Student: The target is a DUF1330 domain-containing protein from Pseudomonadota: MHLIEILLPLRDADGEAFPAEYYDDLAQHLTDKFGGVTSFLRAPAEGRWHGGGATQREDIAVMEVMARSFDREWWAALKNELTAKFRQEELIVRCQMVELL

The starting antibody Fv is: VH: DVQLQESGPSLVKPSQTLSLTCSVTGDSISRYYWSWIRKFPGNRLEYMGYVKYKGKAYYNPSLKSRISITRDTSKNQYYLDLNSVTTEDTATYYCANEGLYYWGQGTLVTVSA VL: DIVLTQSPATLSVTPGNSVSLSCRASQSISDGLHWYQQKSHESPRLLIKYAYRRASGIPSRFSGSGSGTDFTLSINSVETEDFGMYFCQQQYSRPRTFGGGTKLEIK

Predicted starting complex, target first:
Amino acid sequence: MHLIEILLPLRDADGEAFPAEYYDDLAQHLTDKFGGVTSFLRAPAEGRWHGGGATQREDIAVMEVMARSFDREWWAALKNELTAKFRQEELIVRCQMVELL
Amino acid sequence: DVQLQESGPSLVKPSQTLSLTCSVTGDSISRYYWSWIRKFPGNRLEYMGYVKYKGKAYYNPSLKSRISITRDTSKNQYYLDLNSVTTEDTATYYCANEGLYYWGQGTLVTVSA
Amino acid sequence: DIVLTQSPATLSVTPGNSVSLSCRASQSISDGLHWYQQKSHESPRLLIKYAYRRASGIPSRFSGSGSGTDFTLSINSVETEDFGMYFCQQQYSRPRTFGGGTKLEIK
């Protein structure tokens, strides 16, 4: 199984919240694609990285998807869409292999 | 379902301010950013600008300081004001959400002496 | 400003045949190209967003392709309800711009 995490900003460059509809649209799109895979907008998390250049992070939203396969072309298209919609220079999409108990 | 309806005058004299209202039903306007678009005679579409939840707006530079887009959350409405109009502002005006997938029916505004 | 050039300006087709409509951007917009239909006396209707993603309720005969500067809207087996204007639009860069449109008409 692949665990895919999408890290989304909660606020734009002016400090204003993005429309709630952005998150609802993404959640619906992921649900439609992965057929009953449940994902949700979880509470924001703050992350820091020493030596990675990112030292201060505003709160973020995380969406998680569990998928049997990883279609790189499909995920690349989605990443491009989200990068444009959320006006991010580097939007983070993480993928890792997980085992369900 | 989200529905949008434009309202306002169909005739405006040159040099006056064109003022339009978009009434939104089916959802709260606070969940979206909101746009105005116009279609000139000859089928040319122009994106005029959008307004964010807290009232900050972004405008097409071609409209400069003539344009104002505002909202009133309590009425579930947002507005277009276009100052100092000329006959070149004659167009069908549409309200839409910022992502341009909910649209009003459009309202023709003619600028004529 | 990013200029979107649509071609052809008018496309005549017999119902049942397939067509492709072109939109070319003056500079790369990645996948940030969106397609709209506008029939007479109606508001624009979103067909495809982000070059590929069909909007909710849009028939599968509509599909989008392309990236960067060259984009295509394909209509497989055109139906009589499909005649009208088609516009491309970008929100990748400000100001947001529309193409000049392609009129799809019965042959």
């Amino acid at each position: 199984m692949h665990l895919i995490e999408i890290l989304l900003p909660l606020r734009d460059a002016d400090g204003e919240a993005f429309p709630a509809e952005y998150y609802d649209d993404l959640a619906q799109h992921l649900t439609d694609k992965f057929g009953g895979v449940t994902s949700f907008l979880r509470a924001p998390a703050e992350g820091r990285w020493h030596g990675g250049g990112a030292t201060q992070r505003e709160d973020i939203a995380v969406m998680e998807v569990m998928a049997r396969s990883f279609d790189r072309e499909w995920w690349a298209a989605l990443k491009n869409e989200l990068t444009a919609k959320f006006r991010q220079e580097e939007l983070i999409v993480r993928c890792q292999m997980v085992e369900l108990l | 379902d989200v529905q949008l309806q434009e309202s306002g005058p169909s005739l405006v004299k040159p040099s006056q301010t064109l003022s339009l209202t978009c009434s939104v039903t089916g959802d709260s306007i606070s969940r979206y950013y909101w746009s105005w678009i116009r279609k000139f005679p000859g089928n040319r579409l122009e994106y005029m600008g959008y307004v964010k939840y807290k009232g900050k707006a972004y405008y097409n530079p071609s409209l400069k300081s003539r344009i104002s887009i505002t909202r009133d959350t309590s009425k579930n409405q947002y507005y277009l004001d276009l100052n100092s109009v000329t006959t070149e502002d004659t167009a069908t005006y549409y309200c839409a959400n910022e992502g341009l997938y909910y649209w009003g029916q459009g309202t023709l505004v003619t600028v004529s002496a | 400003d990013i200029v979107l050039t649509q071609s052809p300006a008018t496309l005549s087709v017999t119902p049942g045949n397939s067509v492709s409509l072109s939109c070319r951007a003056s500079q790369s917009i990645s996948d940030g190209l969106h397609w709209y239909q506008q029939k007479s006396h109606e508001s624009p209707r979103l067909l495809i967003k982000y070059a590929y993603r069909r909007a909710s309720g849009i028939p599968s005969r509509f599909s989008g392709s392309g990236s960067g500067t060259d984009f295509t809207l394909s209509i497989n087996s055109v139906e009589t309800e499909d005649f009208g204007m088609y516009f491309c639009q970008q929100q990748y860069s400000r100001p947001r711009t529309f193409g000049g449109g392609t009129k799809l008409e019965i042959k």

How does it sit?

Tutor: All structures and binding effects here are computed, not measured. H: and L: mark the antibody's heavy and light chains, each numbered sequentially, and unprefixed residues are the target's. The heavy chain faces an acidic loop carrying Asp12, Asp14 and Glu16, and the helix beginning around Ala20. The light chain reaches Asp25 and His29 on that helix, and Asn80 and Glu81 on another.

Student: The first design changes H:tyrosine 32 to aspartate and L:tyrosine 50 to threonine. The rings rest on Glu21 and Glu81, respectively. What happens?

Tutor: Predicted binding is reduced. L:Thr50 still meets Glu81, but H:Asp32 only grazes Pro19. A short acid is probably a poor substitute for a ring beside Glu21. The start remains the running best.

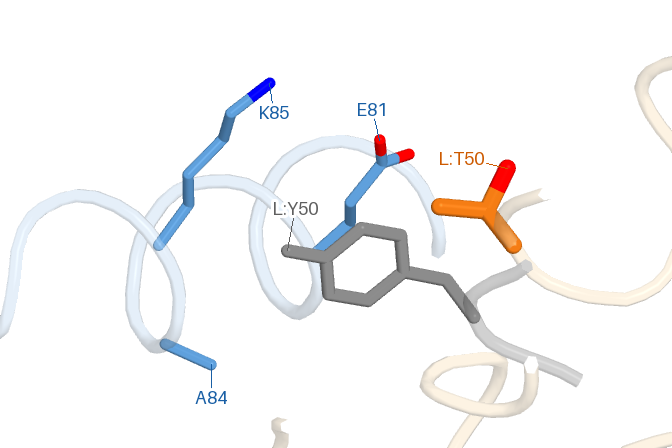
L:tyrosine 50 to threonine near Glu81, Ala84 and Lys85, with the old side chain gray, the new orange and target residues blue. Throughout, dashed lines are the polar contacts of just the one model drawn; the discussion ignores those that don't recur across predictions.

Student: What about H:tyrosine 101 to glutamate, L:aspartate 31 to valine and L:arginine 96 to tyrosine? H:Tyr101 hydrogen-bonds to Glu21 and L:Asp31 to Asn80, while L:Arg96 has no steady partner.

Tutor: Predicted affinity rises, and all three carry forward. L:Tyr96 lies against Arg87 and hydrogen-bonds to it, L:Val31 rests on Asn80, and L:Gln91 gains a backbone hydrogen bond with Arg87. A neutral ring plausibly suits Arg87 better than another positive charge, perhaps offsetting H:Glu101's awkward position near Glu21 and Asp25.

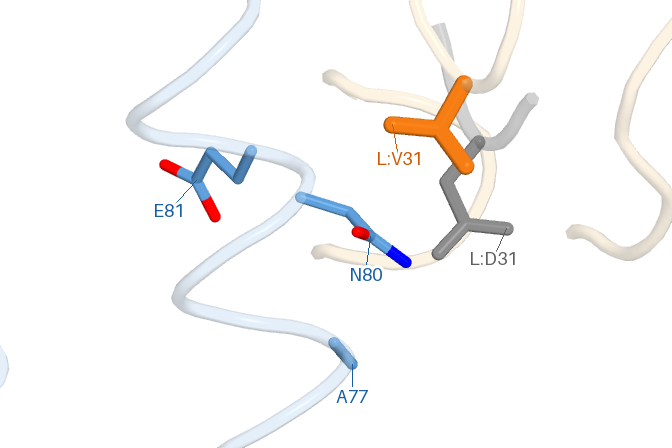
L:aspartate 31 to valine beside Ala77, Asn80 and Glu81.

Student: Next come L:arginine 53 to asparagine and L:tyrosine 92 to lysine. The arginine forms salt bridges with Asp25 and Glu81 and leans on His29; the tyrosine brushes Arg87.

Tutor: This is a far poorer predicted binder. L:Asn53 keeps just a hydrogen bond to Glu81, L:Lys49 loses its bridge to Asp25, and L:Lys92 hardly meets Arg87. A short, neutral amide probably cannot tie together acids on two helices.

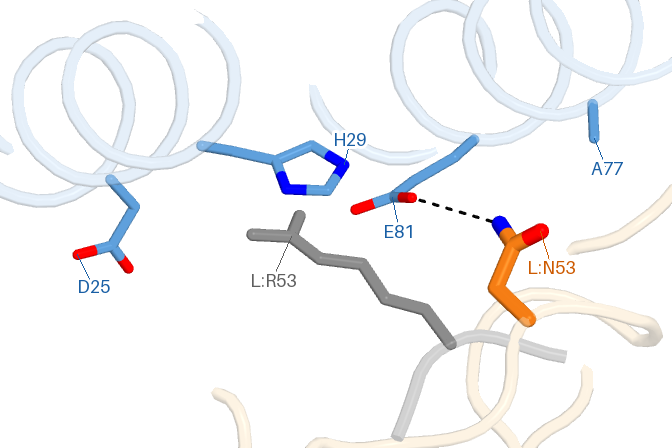
L:arginine 53 to asparagine among Asp25, His29, Ala77 and Glu81.

Student: And H:arginine 31 to glycine, H:tyrosine 33 to arginine and L:tyrosine 92 to leucine? H:Arg31 bridges to Asp24 and bonds backbone to backbone with Ala20 and Glu21. H:Tyr33 bonds to Ala17's backbone and covers Phe18 and Pro19, while L:Tyr92 brushes Arg87.

Tutor: Predicted affinity falls sharply and the pose shifts. H:Arg33 pairs with Asp12 but approaches the positive Arg87, and L:Leu92 meets Ala84. H:Gly31 lacks the old bonds, and H:Lys56 lets go of Asp14. The new contacts apparently cannot replace those anchors.

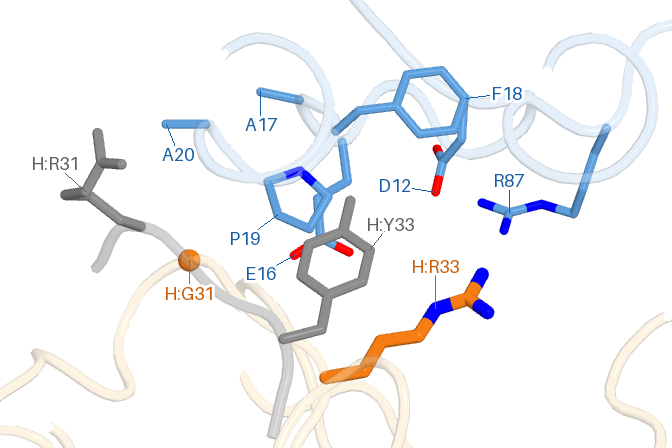
H:tyrosine 33 to arginine and H:arginine 31 to glycine near Asp12, Pro19, Ala20 and Arg87.

Student: Another design has H:tyrosine 33 to lysine, H:lysine 56 to asparagine, L:tyrosine 50 to serine and L:tyrosine 96 to glutamate. The old residues contact, in order, Ala17 through Pro19; Asp14; Glu81, Ala84 and Lys85; and Arg87.

Tutor: Predicted binding is greatly reduced, and no reliable pose emerges. Removing three rings and a salt bridge may strip away too much, but no single mutation can be blamed.

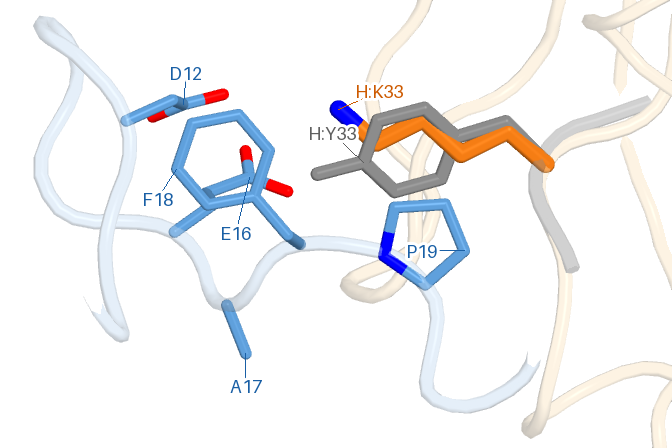
H:tyrosine 33 to lysine, laid onto the earlier pose near Asp12, Ala17 and Pro19.

Student: How about H:tyrosine 32 to phenylalanine, H:lysine 52 to aspartate and L:tyrosine 50 to valine? H:Tyr32 rests on Glu21, H:Lys52 bridges to Asp12 and Asp14, and L:Tyr50 covers Glu81, Ala84 and Lys85.

Tutor: Together they are expected to reduce affinity severely, leaving the placement uncertain. The charge reversal is a natural suspect, since it would set an acid among acids.

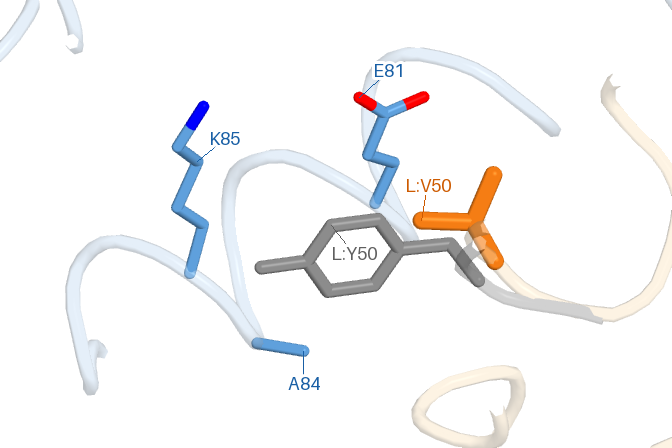
L:tyrosine 50 to valine, laid onto the earlier pose beside Glu81, Ala84 and Lys85.

Student: Now take H:lysine 54 to serine, H:lysine 56 to arginine, L:valine 31 to alanine and L:arginine 94 to phenylalanine. The lysines touch Glu16 and Asp14 respectively, the valine touches Asn80, and the arginine sits near Arg87.

Tutor: Predicted binding is essentially unchanged, so none is kept. H:Ser54 hydrogen-bonds to Glu16 and H:Arg56 preserves the Asp14 bridge, but L:Ala31 only skims Asn80 and L:Phe94 finds no lasting partner. Gains and losses may cancel.

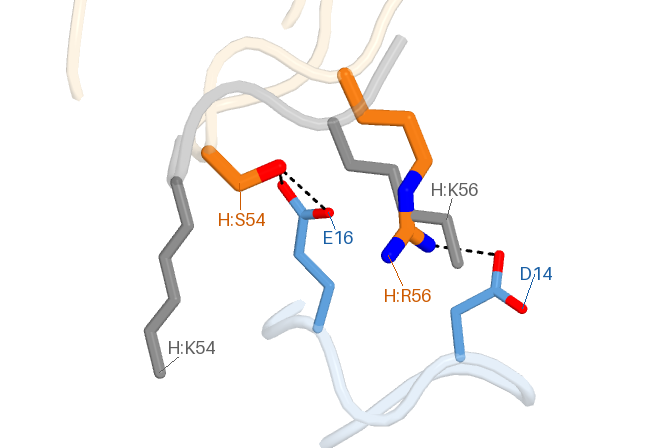
H:lysine 56 to arginine and H:lysine 54 to serine beside Asp14 and Glu16.

Student: What of H:tyrosine 32 to valine with H:tyrosine 33 to phenylalanine, which contact Glu21 and Ala17 through Pro19?

Tutor: Predicted affinity falls steeply. H:Val32 just grazes Pro19, H:Phe33 meets Arg87 instead, and H:Arg31 loses its backbone bonds. These neighbors seem to help seat the loop against the start of the helix.

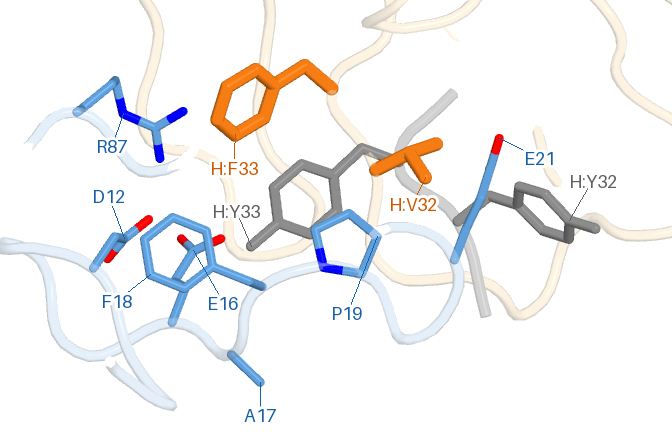
H:tyrosine 33 to phenylalanine and H:tyrosine 32 to valine near Ala17, Pro19, Glu21 and Arg87.

Student: And H:tyrosine 33 to histidine with H:glycine 99 to threonine? The tyrosine contacts Ala17 through Pro19, and the glycine nothing consistently.

Tutor: This is a better predicted binder and becomes the running best. H:His33 stays on Pro19, H:Thr99 settles against Tyr22, and L:Tyr92 gains a backbone bond with Arg87. Threonine may fill a gap, and the Ala17 bond appears dispensable.

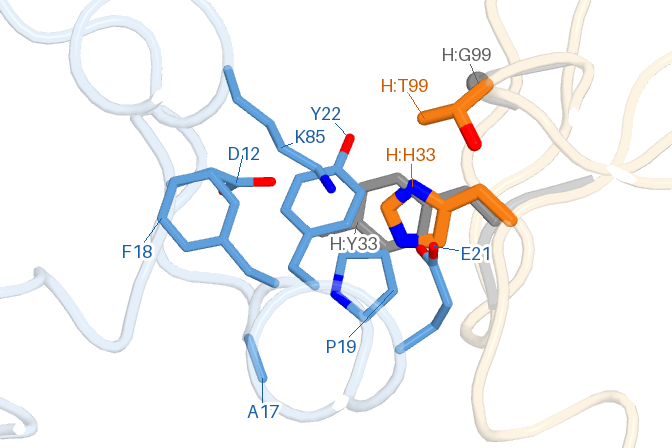
H:tyrosine 33 to histidine and H:glycine 99 to threonine near Pro19, Glu21 and Tyr22.

Student: Next, H:tyrosine 32 to lysine and L:tyrosine 96 to histidine. One ring rests on Glu21; the other hydrogen-bonds to Arg87.

Tutor: Predicted binding is much reduced. Both replacements hardly reach those partners, and new hydrogen bonds from H:Asn97 to Glu21 and L:Tyr52 to Glu81 fail to compensate. Opposite charge alone does not seem to replace the ring's fit on Glu21.

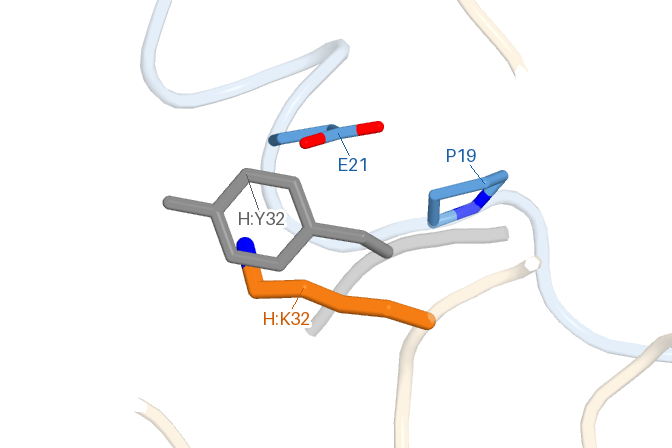
H:tyrosine 32 to lysine beside Pro19 and Glu21.

Student: What about H:asparagine 97 to lysine and L:valine 31 to asparagine? The former brushes Glu21, and the latter sits on Asn80.

Tutor: Predicted affinity falls a long way, with no dependable pose. Lysine might crowd the base of its loop, but the contacts do not explain this result.

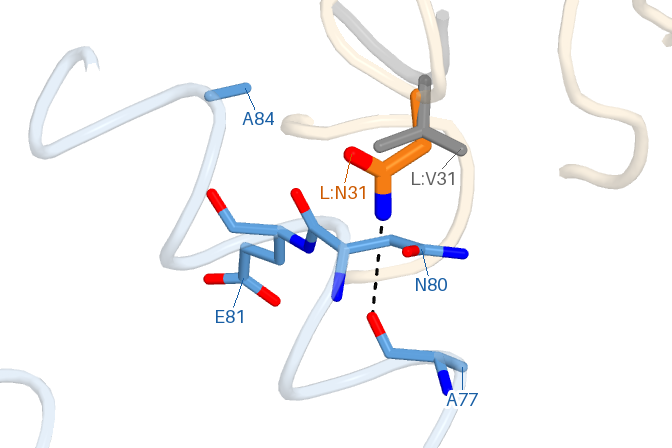
L:valine 31 to asparagine near Ala77, Asn80, Glu81 and Ala84.

Student: H:lysine 54 to serine and H:lysine 56 to arginine return, with L:glycine 32 to alanine and L:glutamine 91 to serine. H:Lys54 skims Glu16, H:Lys56 bridges to Asp14, L:Gly32 has no steady contact, and L:Gln91 makes a backbone bond with Arg87.

Tutor: Predicted binding is improved, and all four join the running best. H:Arg56 spans Asp14 and Glu16, and Glu16 also gains a bridge from H:Lys52 and a hydrogen bond from H:Ser54. L:Ala32 grazes Ala84, and L:Ser91 retains the backbone bond. Fuller pairing of the acidic loop probably helps, although the same heavy-chain pair brought no net gain in different company.

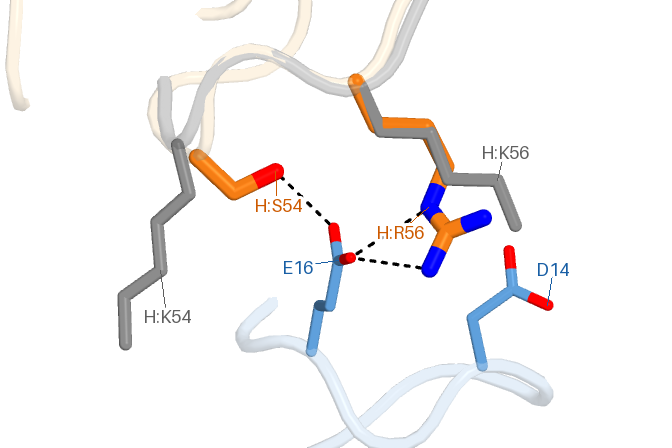
H:lysine 56 to arginine and H:lysine 54 to serine beside Asp14 and Glu16.

Student: Then come H:tyrosine 32 to arginine, H:lysine 52 to alanine, L:valine 31 to proline and L:arginine 94 to serine. The originals meet Glu21, all three loop acids, Asn80 and the like-charged Arg87, respectively.

Tutor: The result is a much poorer predicted binder in a shifted pose. None of the replacements holds a steady contact, and H:Arg31's backbone bonds vanish. Losing H:Lys52's three salt bridges is plausibly a major cost.

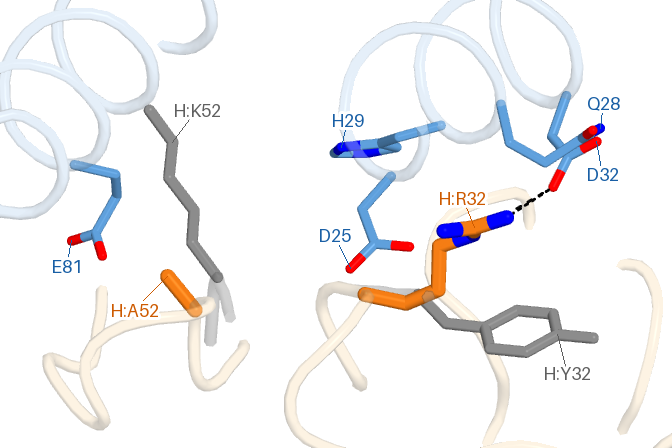
H:tyrosine 32 to arginine and H:lysine 52 to alanine, with the old binder laid onto the new pose, near Asp25, Gln28, His29, Asp32 and Glu81.

Student: How do L:lysine 49 to arginine, L:arginine 53 to glutamine and L:serine 91 to threonine fare? Both basic residues bridge to Asp25, L:Arg53 also to Glu81, and the serine has its backbone bond with Arg87.

Tutor: They are expected to reduce affinity greatly, and no trustworthy pose forms. Two mutations are conservative, so suspicion falls on the charge removed from L:Arg53.

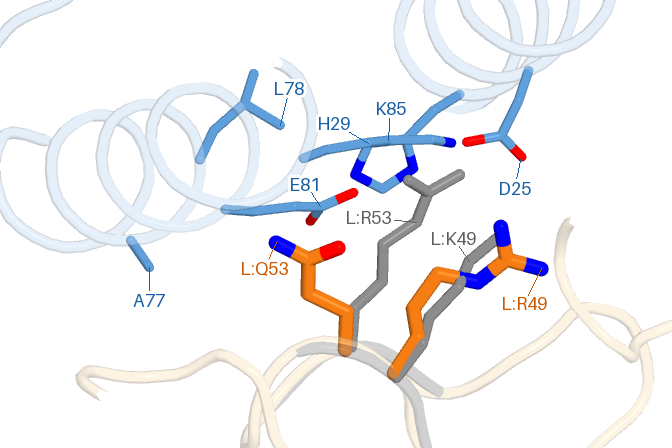
L:arginine 53 to glutamine and L:lysine 49 to arginine, laid onto the earlier pose near Asp25, His29 and Glu81.

Student: And H:threonine 99 to asparagine with L:tyrosine 96 to isoleucine? The threonine lies against Tyr22, and the tyrosine bonds to Arg87.

Tutor: Predicted affinity falls. H:Asn99 trades Tyr22 for a hydrogen bond to Glu21, while L:Ile96, lacking a hydroxyl, holds no lasting contact. One new bond apparently cannot cover both losses.

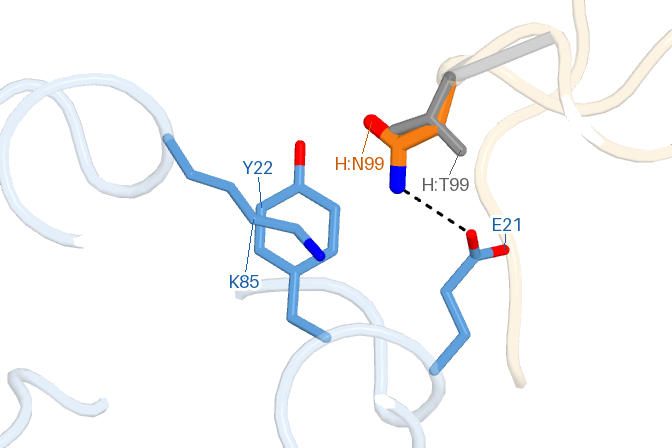
H:threonine 99 to asparagine near Glu21, Tyr22 and Lys85.

Student: What about H:arginine 31 to lysine, H:glutamate 101 to aspartate and L:tyrosine 92 to valine? H:Arg31 holds Ala20, Glu21 and Asp24, H:Glu101 sits near Glu21 and Asp25, and L:Tyr92 has a backbone bond with Arg87.

Tutor: Predicted binding stays about level, and the running best stands. H:Lys31 and L:Val92 preserve the backbone bonds, which need no particular side-chain group. The Asp24 bridge disappears, perhaps balanced by H:Asp101 avoiding Asp25.

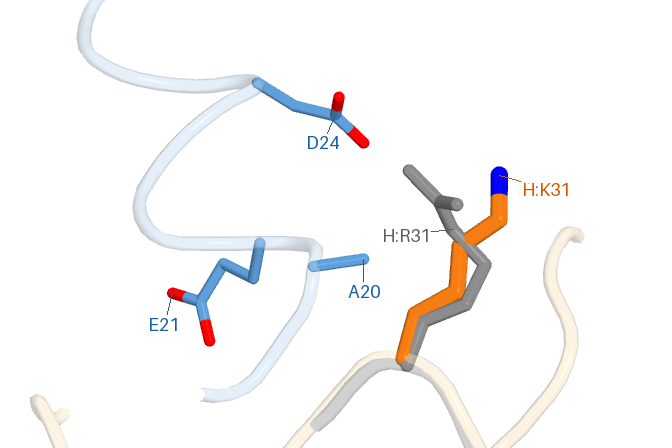
H:arginine 31 to lysine beside Ala20, Glu21 and Asp24.

Student: And H:tyrosine 32 to phenylalanine with L:arginine 53 to tyrosine? The ring rests on Glu21, and the arginine links Asp25, His29 and Glu81.

Tutor: Predicted binding is heavily reduced, without a reliable pose. Tyrosine cannot supply the arginine's salt bridges, though the hydroxyl lost from H:Tyr32 may matter too.

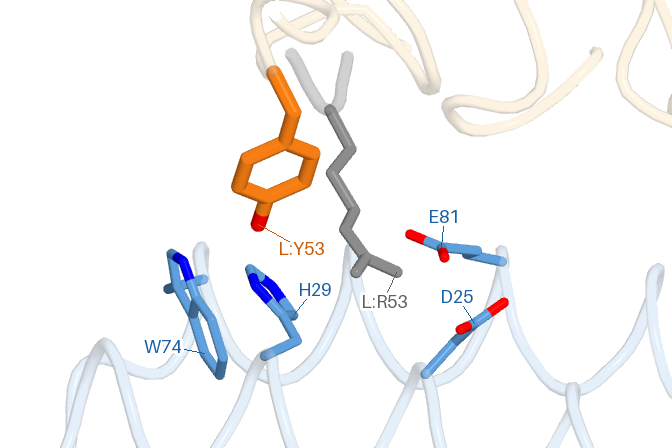
L:arginine 53 to tyrosine among Asp25, His29, Trp74 and Glu81.

Student: Which design is best overall?

Tutor: The one combining H:His33, H:Ser54, H:Arg56, H:Thr99, H:Glu101, L:Val31, L:Ala32, L:Ser91 and L:Tyr96. It is a far better predicted binder than the start, with a confidently modelled interface: VH: DVQLQESGPSLVKPSQTLSLTCSVTGDSISRYHWSWIRKFPGNRLEYMGYVKYSGRAYYNPSLKSRISITRDTSKNQYYLDLNSVTTEDTATYYCANETLEYWGQGTLVTVSA VL: DIVLTQSPATLSVTPGNSVSLSCRASQSISVALHWYQQKSHESPRLLIKYAYRRASGIPSRFSGSGSGTDFTLSINSVETEDFGMYFCQQSYSRPYTFGGGTKLEIK

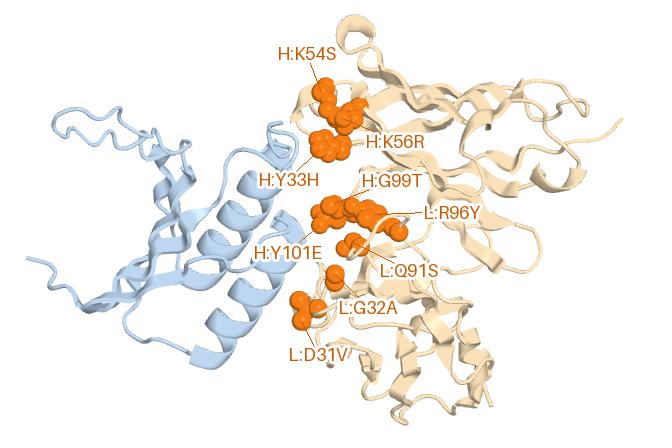
The final complex, with the target pale blue, the binder pale orange and side chains differing from the start as orange spheres.

Student: So what does this target want?

Tutor: The predictions favor positive side chains against its acids: H:Lys52 and H:Arg56 at Asp12, Asp14 and Glu16, L:Lys49 at Asp25, and L:Arg53 between Asp25 and Glu81. They favor tyrosine at H:32 on Glu21, at L:50 over Glu81, Ala84 and Lys85, and at L:96 toward Arg87. Compact H:His33 and H:Thr99 suit Pro19 and Tyr22, while H:31, L:91 and L:92 contribute backbone bonds.

Since mutations always come in groups, individual credit remains an inference. Still, the predictions argue against removing the charge at H:52 or L:53, replacing those three tyrosines, or putting a long basic side chain at H:32 or H:33 simply because acids lie nearby.